Substitutions in a minibinder against a CGNR zinc finger domain-containing protein

The target was a CGNR zinc finger domain-containing protein from a Geodermatophilaceae bacterium.

Target sequence: MDYEAYTSPSTELAIDLANIDPSEPAAIDAFLAAHHEWLSLRTRLTLRPDEREEIAAVAAMIRAVAAATDEESVIERLNALLAKSAPHPRVTNHDGRLHVHYSRDRSNAVEQLTTTVAVGITLLVTAHGWKRLGICSATDCQDVYIDTSRNQTRRFCSGTCSSRSSVAAYRARQRQRPGRSPTPTVAGVRRA

Starting minibinder sequence: MKRKPVELTKEQFEEVRRIYDEVEDFPKIAELLERWAGVKVKPNGGVQLLAYAGKFIVYYLEE

Predicted structure:
Amino acid sequence: MDYEAYTSPSTELAIDLANIDPSEPAAIDAFLAAHHEWLSLRTRLTLRPDEREEIAAVAAMIRAVAAATDEESVIERLNALLAKSAPHPRVTNHDGRLHVHYSRDRSNAVEQLTTTVAVGITLLVTAHGWKRLGICSATDCQDVYIDTSRNQTRRFCSGTCSSRSSVAAYRARQRQRPGRSPTPTVAGVRRA
Amino acid sequence: MKRKPVELTKEQFEEVRRIYDEVEDFPKIAELLERWAGVKVKPNGGVQLLAYAGKFIVYYLEE
């Protein structure tokens, strides 16, 4: 009821897309491999350079919506993302369950992803408010995340980033005190 | 209907890619997959072609 009340599978896809490194071709390929089930079986997954640039542009547009600090900017940026899409809702059972696909049949991977992620962000923003979509406040993390807290007070993408930020602040205060040695940071931080 | 993976050699994958890119002859692709891997492929169900991490995978619908 908690997290799932604020998100949908298409919203999560949009978050994952926004968080790839678009300058790394392997990152786009890994994203497509991990999410191929979102795309119709008539879809070529090996992208041309121009298609990679388009996916990177879509990822940047999602990030721009998440970075917005007022409702007017959210509306403008989200409508720009929607203008790139061509929603064509249809029901399918490609994964053994009935569900809705939003892209047209026979569209390429870029069209299918753009439409799906645009709808996913729109559903989040219109159902739960634009403030739920944010950029992680950790100095070494800029991930897009969904704030599922009751009062919209979450500022970090994960408990790991929150803990690292608290430990870093504590260690910085320790360095300002004469004669103290810093405490080692906990290892093993995983990326989303 | 769930999609199924089949791993191909690079040469087989490139033949499938050529057929896909040039003519979209999905029945021919299905015939090749059945011949090479013994899988039962829905002839007009379509395919996805994935080359990643040194692997060459085709996803298909089982007949």
């Amino acid at each position: 009821m908690d997290y799932e009340a604020y998100t949908s599978p298409s919203t999560e896809l949009a978050i994952d897309l926004a968080n790839i490194d678009p300058s790394e071709p392997a990152a786009i390929d890994a994203f497509l491999a991990a999410h191929h089930e979102w795309l119709s079986l008539r879809t070529r997954l090996t992208l041309r350079p121009d298609e990679r640039e388009e996916i990177a542009a879509v990822a940047a547009m999602i990030r721009a919506v998440a970075a917005a600090t007022d409702e007017e900017s959210v509306i403008e940026r989200l409508n720009a993302l929607l203008a790139k899409s061509a929603p064509h809702p249809r029901v399918t059972n490609h994964d053994g369950r009935l569900h809705v696909h939003y892209s047209r049949d026979r569209s390429n991977a870029v069209e299918q992803l753009t439409t799906t992620v645009a709808v996913g962000i729109t559903l989040l923003v219109t159902a739960h408010g634009w403030k739920r979509l944010g950029i992680c406040s950790a100095t070494d993390c800029q991930d897009v995340y969904i704030d599922t807290s009751r009062n919209q007070t979450r500022r970090f993408c994960s408990g790991t980033c929150s803990s690292r930020s608290s430990v870093a602040a504590y260690r910085a205060r320790q360095r300002q005190r004469p004669g103290r040695s810093p405490t080692p940071t906990v290892a093993g931080v995983r990326r989303a | 209907m769930k999609r199924k993976p089949v791993e191909l050699t690079k040469e087989q994958f490139e033949e499938v890619r050529r057929i896909y890119d040039e003519v979209e002859d999905f029945p021919k692709i299905a015939e090749l997959l059945e011949r090479w891997a013994g899988v039962k492929v829905k002839p007009n169900g379509g395919v996805q072609l994935l080359a990643y991490a040194g692997k060459f995978i085709v996803y298909y619908l089982e007949e």

All structures and binding effects described here were predicted by computer rather than measured.

Trial 1. Y to E at position 60, in the binder's third strand, gave predicted binding weaker than that of the starting design, which remained the baseline. Y60 had made no lasting contact with the target, yet the variant could not be placed reliably. The contacts did not explain the loss.

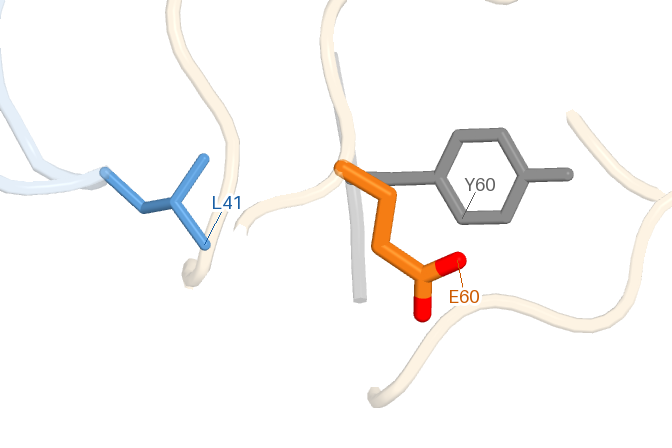
Y to E at position 60, overlaid on the earlier pose near target L41, with the old side chain gray, the new one orange and target residues blue. These views use one predicted model apiece and draw its polar contacts as dashes; the text counts only contacts that most of the models share.

Trial 2. R to H at position 17 and Y to F at position 20, both in the first helix, were predicted to improve binding and formed the new baseline. Binder R17 had only grazed target T46, whereas H17 rested against target R44. Binder Y20 had hydrogen-bonded to the backbone of target R42, T43 and R44; F20, lacking the hydroxyl, lay against those residues instead. Closer packing may have outweighed the lost bonds, though neither substitution was tested alone.

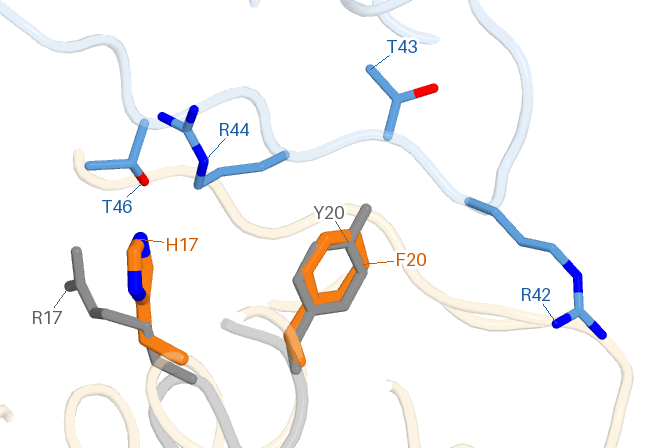
Y to F at position 20 and R to H at position 17, with target R42, T43, R44 and T46.

Trial 3. Given Q to W at position 48 and Y to F at position 52, both in the second strand, expected binding was greatly diminished, and the baseline stood. Binder Q48 had hydrogen-bonded to target H36 and the backbone of H36, L39 and S40, while binder Y52 covered target D29, A30 and A33. The variant had no dependable pose. Bulky tryptophan could hardly reproduce the glutamine's bonds, although the lost tyrosine hydroxyl may also have mattered.

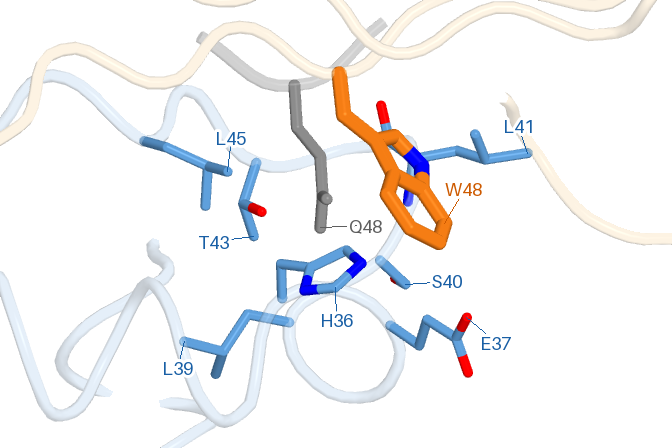
Q to W at position 48, with target residues including H36, L39, S40 and L41.

Trial 4. With G to V at position 45, G to I at position 46 and L to I at position 49, predicted binding fell below the baseline, so none was kept. Binder I49 gained contact with target R44 and a backbone bond to T46. However, binder V47 and Q48 lost their backbone bonds to target L41, with V47 pairing with R42 instead. Replacing flexible loop glycines with branched residues may have shifted the backbone pairing.

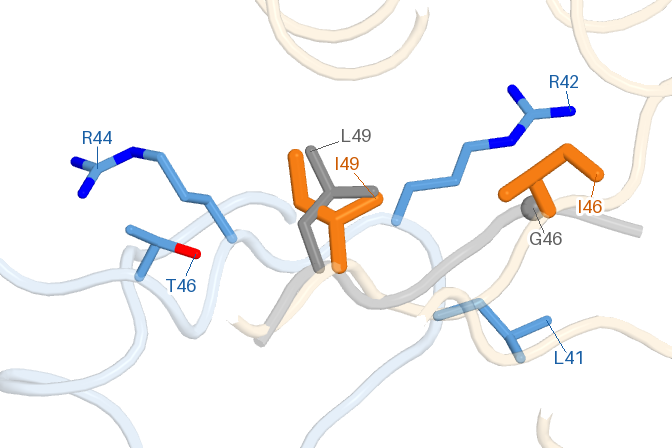
L to I at position 49 and G to I at position 46, with target L41, R42, R44 and T46.

Trial 5. R to E at position 3 and F to I at position 13 were predicted to impair binding severely, and both were dropped. From the first strand, binder R3 had hydrogen-bonded to the backbone of target H36 and L39 and lain against E37; binder F13 had only brushed target T46. No reliable complex emerged. Glutamate cannot donate such bonds and might be repelled by target E37, making position 3 the likelier cause.

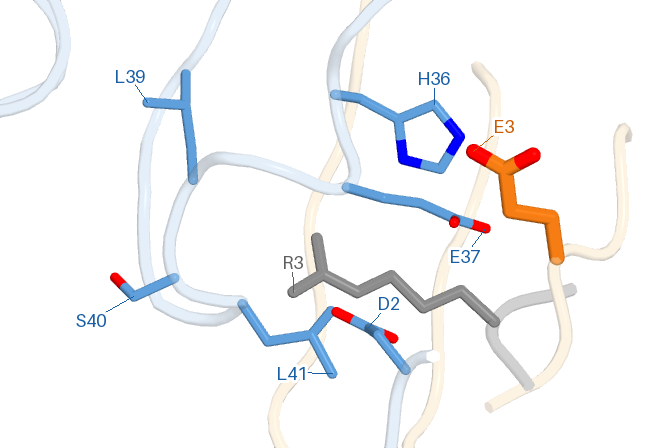
R to E at position 3, overlaid on the earlier pose, with target residues including H36, E37 and L39.

Trial 6. Given F to L at position 20, N to D at position 44 and Y to H at position 59, the model expected much weaker binding, leaving the baseline unchanged. Binder F20 had covered target R42 through R44, binder N44 had made a backbone hydrogen bond to target R42, and binder Y59 had leaned on target H36. The variant's placement was uncertain. Shrinking the large aromatic side chains may have cost packing, but the effects could not be separated.

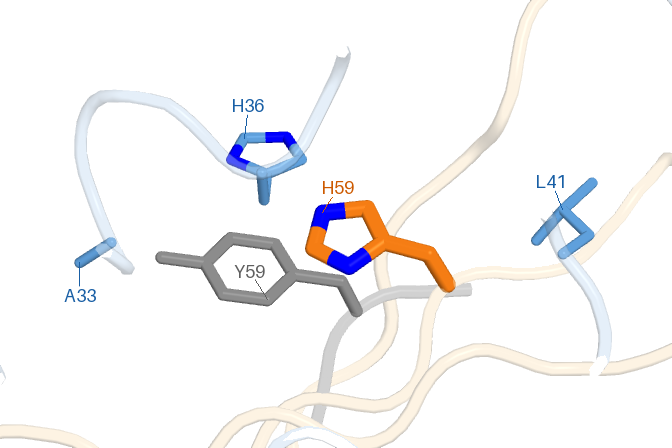
Y to H at position 59, with target A33, H36 and L41.

Trial 7. Predicted binding with V to S at position 23 and G to A at position 45 was stronger, and this variant became the baseline. Neither loop position gained contacts: 23 stayed off the interface, and 45 still skimmed target L41 and R42. Elsewhere, binder F13 settled against target T46, binder H17 hydrogen-bonded to T46, and binder V47 gained a backbone bond with target T43. Alanine may have steadied the loop without crowding it, though the serine could also have contributed.

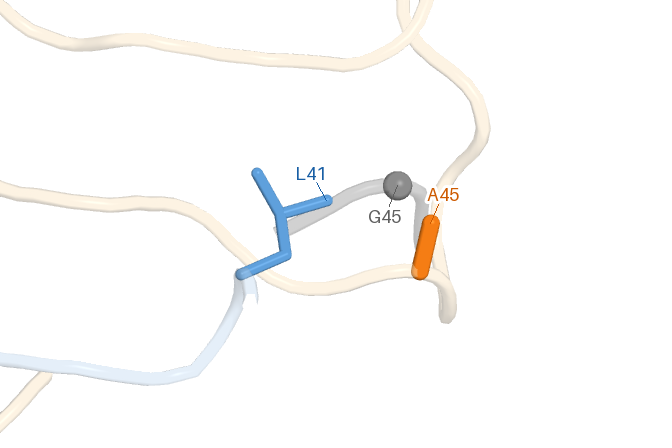
G to A at position 45, with target L41.

Trial 8. Q in place of F at position 20 sharply impaired modelled binding and was discarded. The binder's phenyl ring had lain across target R42, T43 and R44, and without it no trustworthy pose was found. This lone substitution suggested that the target loop favored a broad, nonpolar face, which suits the long hydrocarbon stems of arginines, over a flexible amide.

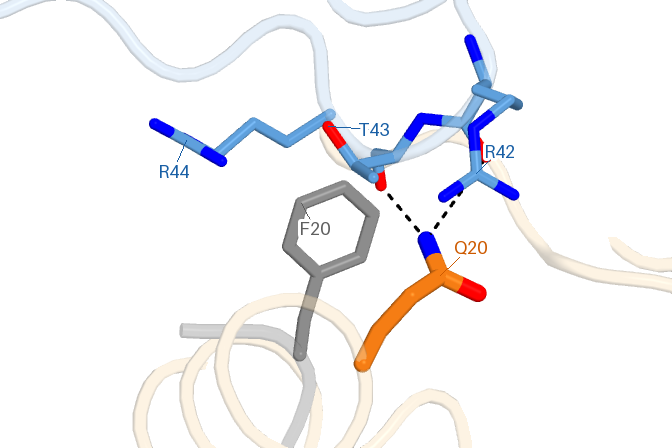
F to Q at position 20, with target R42, T43 and R44.

Trial 9. With H to L at position 17 and F to H at position 20, expected binding was diminished, so the baseline held. Binder L17 still met target R44 but could not hydrogen-bond to T46. Binder H20 bonded to the backbone of target R42 but packed against R44 alone. Binder L49 and A51 gained backbone bonds to target T46, while F13 lost its contact there and V47 and L49 lost their pairing with target T43. The new bonds apparently did not repay the losses.

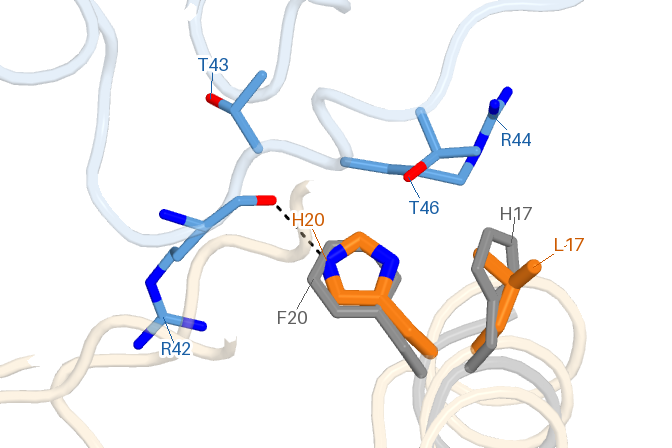
F to H at position 20 and H to L at position 17, with target R42, T43, R44 and T46.

Trial 10. Predicted binding with F to Y at position 13 and Q to K at position 48 was far below the baseline, and neither was retained. Binder Y13 only grazed target T46, against which F13 had rested. Binder K48 kept hydrogen bonds to target H36 and L39 but lost those to S40 and L41. Binder R3 and H17 also lost bonds, to target H36 and T46 respectively. Lysine donates hydrogen bonds but cannot accept them, so it may have been an incomplete replacement for glutamine.

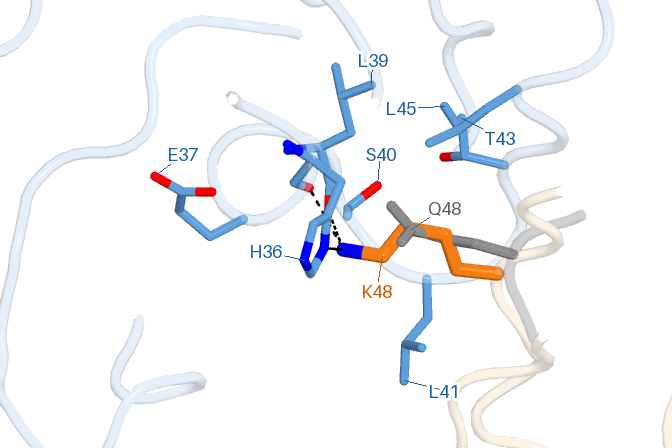
Q to K at position 48, with target residues including H36, L39, S40, L41 and T43.

Trial 11. A to F at position 45 and G to L at position 46 were predicted to impair binding greatly, and the baseline stayed. The binder's small loop residues had lightly touched target L41 and R42; with larger ones, the complex could not be modelled with confidence. As in trial 4, the loop seemed intolerant of bulk, or possibly of losing G46.

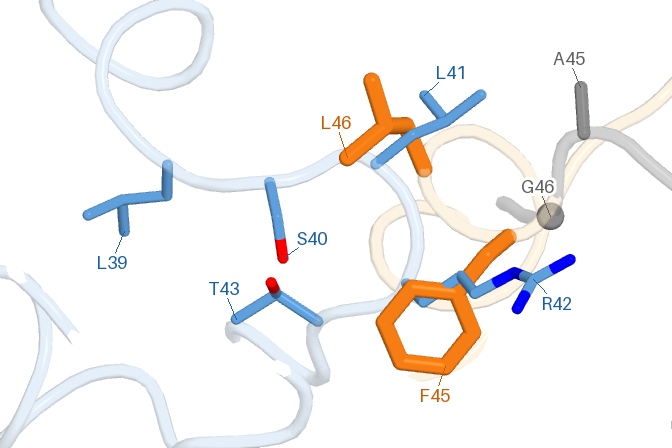
G to L at position 46 and A to F at position 45, overlaid on the earlier pose beside target L39 through T43.

Trial 12. Given A to V at position 51, binding was expected to improve, and the substitution joined the baseline. Binder A51, in the second strand, had scarcely reached target T46, whereas V51 sat against it. Valine's extra methyl groups plausibly filled a gap beside the threonine, and its branched shape also suits a strand.

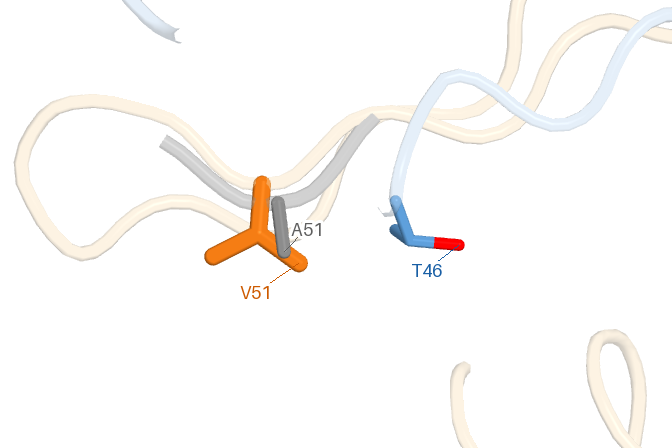
A to V at position 51, with target T46.

Trial 13. With K to E at position 2 and F to T at position 26, predicted binding was much lower than for the baseline, which was retained. Binder position 2 made no persistent contact in either form. Binder F26, in the second helix, had pressed against target R42, which the shorter T26 hardly reached. Losing that ring against the arginine was the likelier cause.

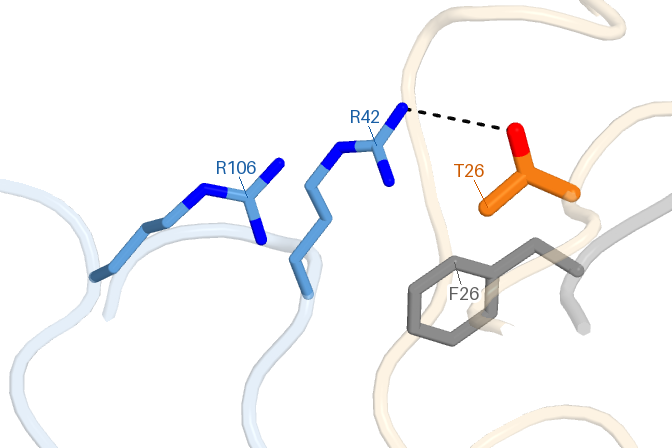
F to T at position 26, with target R42 and R106.

Trial 14. Q to E at position 48 severely impaired computed binding and was rejected. Binder Q48 had bonded to the backbone of target H36, L39 and S40, and the variant had no reliable pose. Glutamate has nearly the same shape but replaces the amide's hydrogen-bond donor with a negative charge, a poor partner for backbone carbonyls. Together with the tryptophan and lysine variants, this suggested that both shape and bonding pattern mattered.

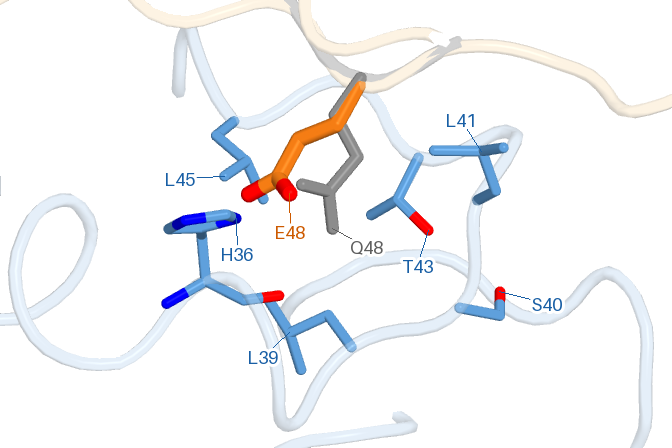
Q to E at position 48, overlaid on the earlier pose, with target residues including H36, L39, S40 and L41.

Trial 15. Given K to E at position 2, W to E at position 36 and L to A at position 61, expected binding was improved, and all were carried forward. Binder positions 2 and 36 had no steady target contact before or after, and binder A61 only skimmed target L41, against which L61 had rested. The contacts did not explain the gain. The recurrence of E2 in this improved design did strengthen the case against T26 in trial 13.

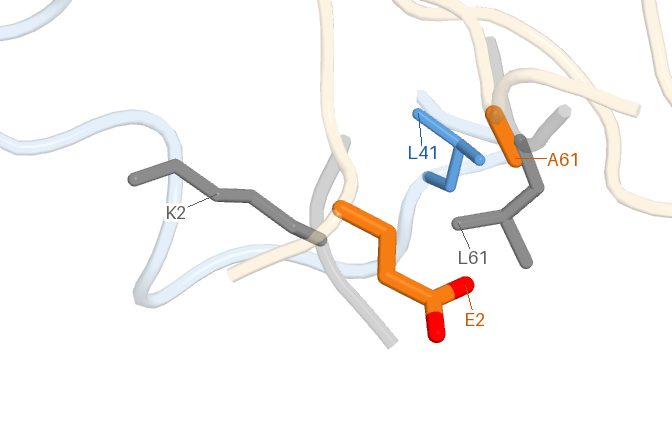
L to A at position 61 and K to E at position 2, with target L41.

The best design combined the substitutions from trials 2, 7, 12 and 15. It had a confidently modelled interface and was predicted to bind far better than the starting design.

Final sequence: MERKPVELTKEQFEEVHRIFDESEDFPKIAELLEREAGVKVKPNAGVQLLVYAGKFIVYYAEE

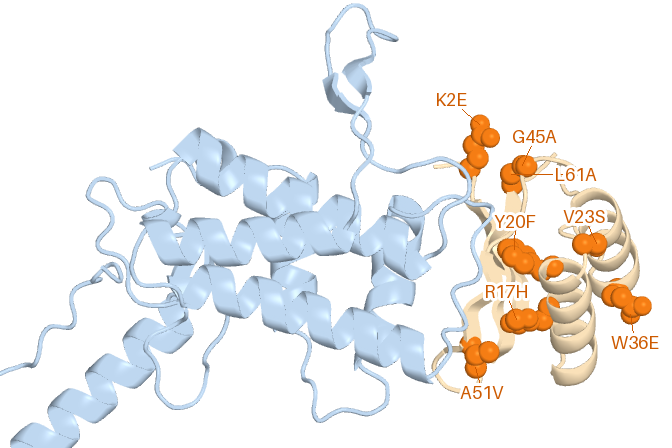
The final complex, with the target pale blue, the binder pale orange and side chains that differ from the start shown as orange spheres.

Overall, the predictions favored a binder that paired its backbone, through V47 to L49, with the target loop from L41 to T46. They favored glutamine at binder position 48 and, less directly, arginine at position 3, both hydrogen-bonding to the target backbone around H36 and L39. Phenylalanines at binder positions 20 and 26 suited target R42 and, for F20, its neighbors T43 and R44, while binder F13, H17 and V51 supplied packing and a hydrogen bond around target T46. Binder L50, Y52 and Y59 laid nonpolar or aromatic surfaces against the target helix from D29 to H36, though their separate contributions were untested.

The predictions argued against charge or bulk at binder position 48, smaller or more polar side chains at 20 and 26, and enlarging 45 and 46 together beyond alanine and glycine. They also disfavored glutamate at 60, despite the lack of direct contact there, and probably at 3.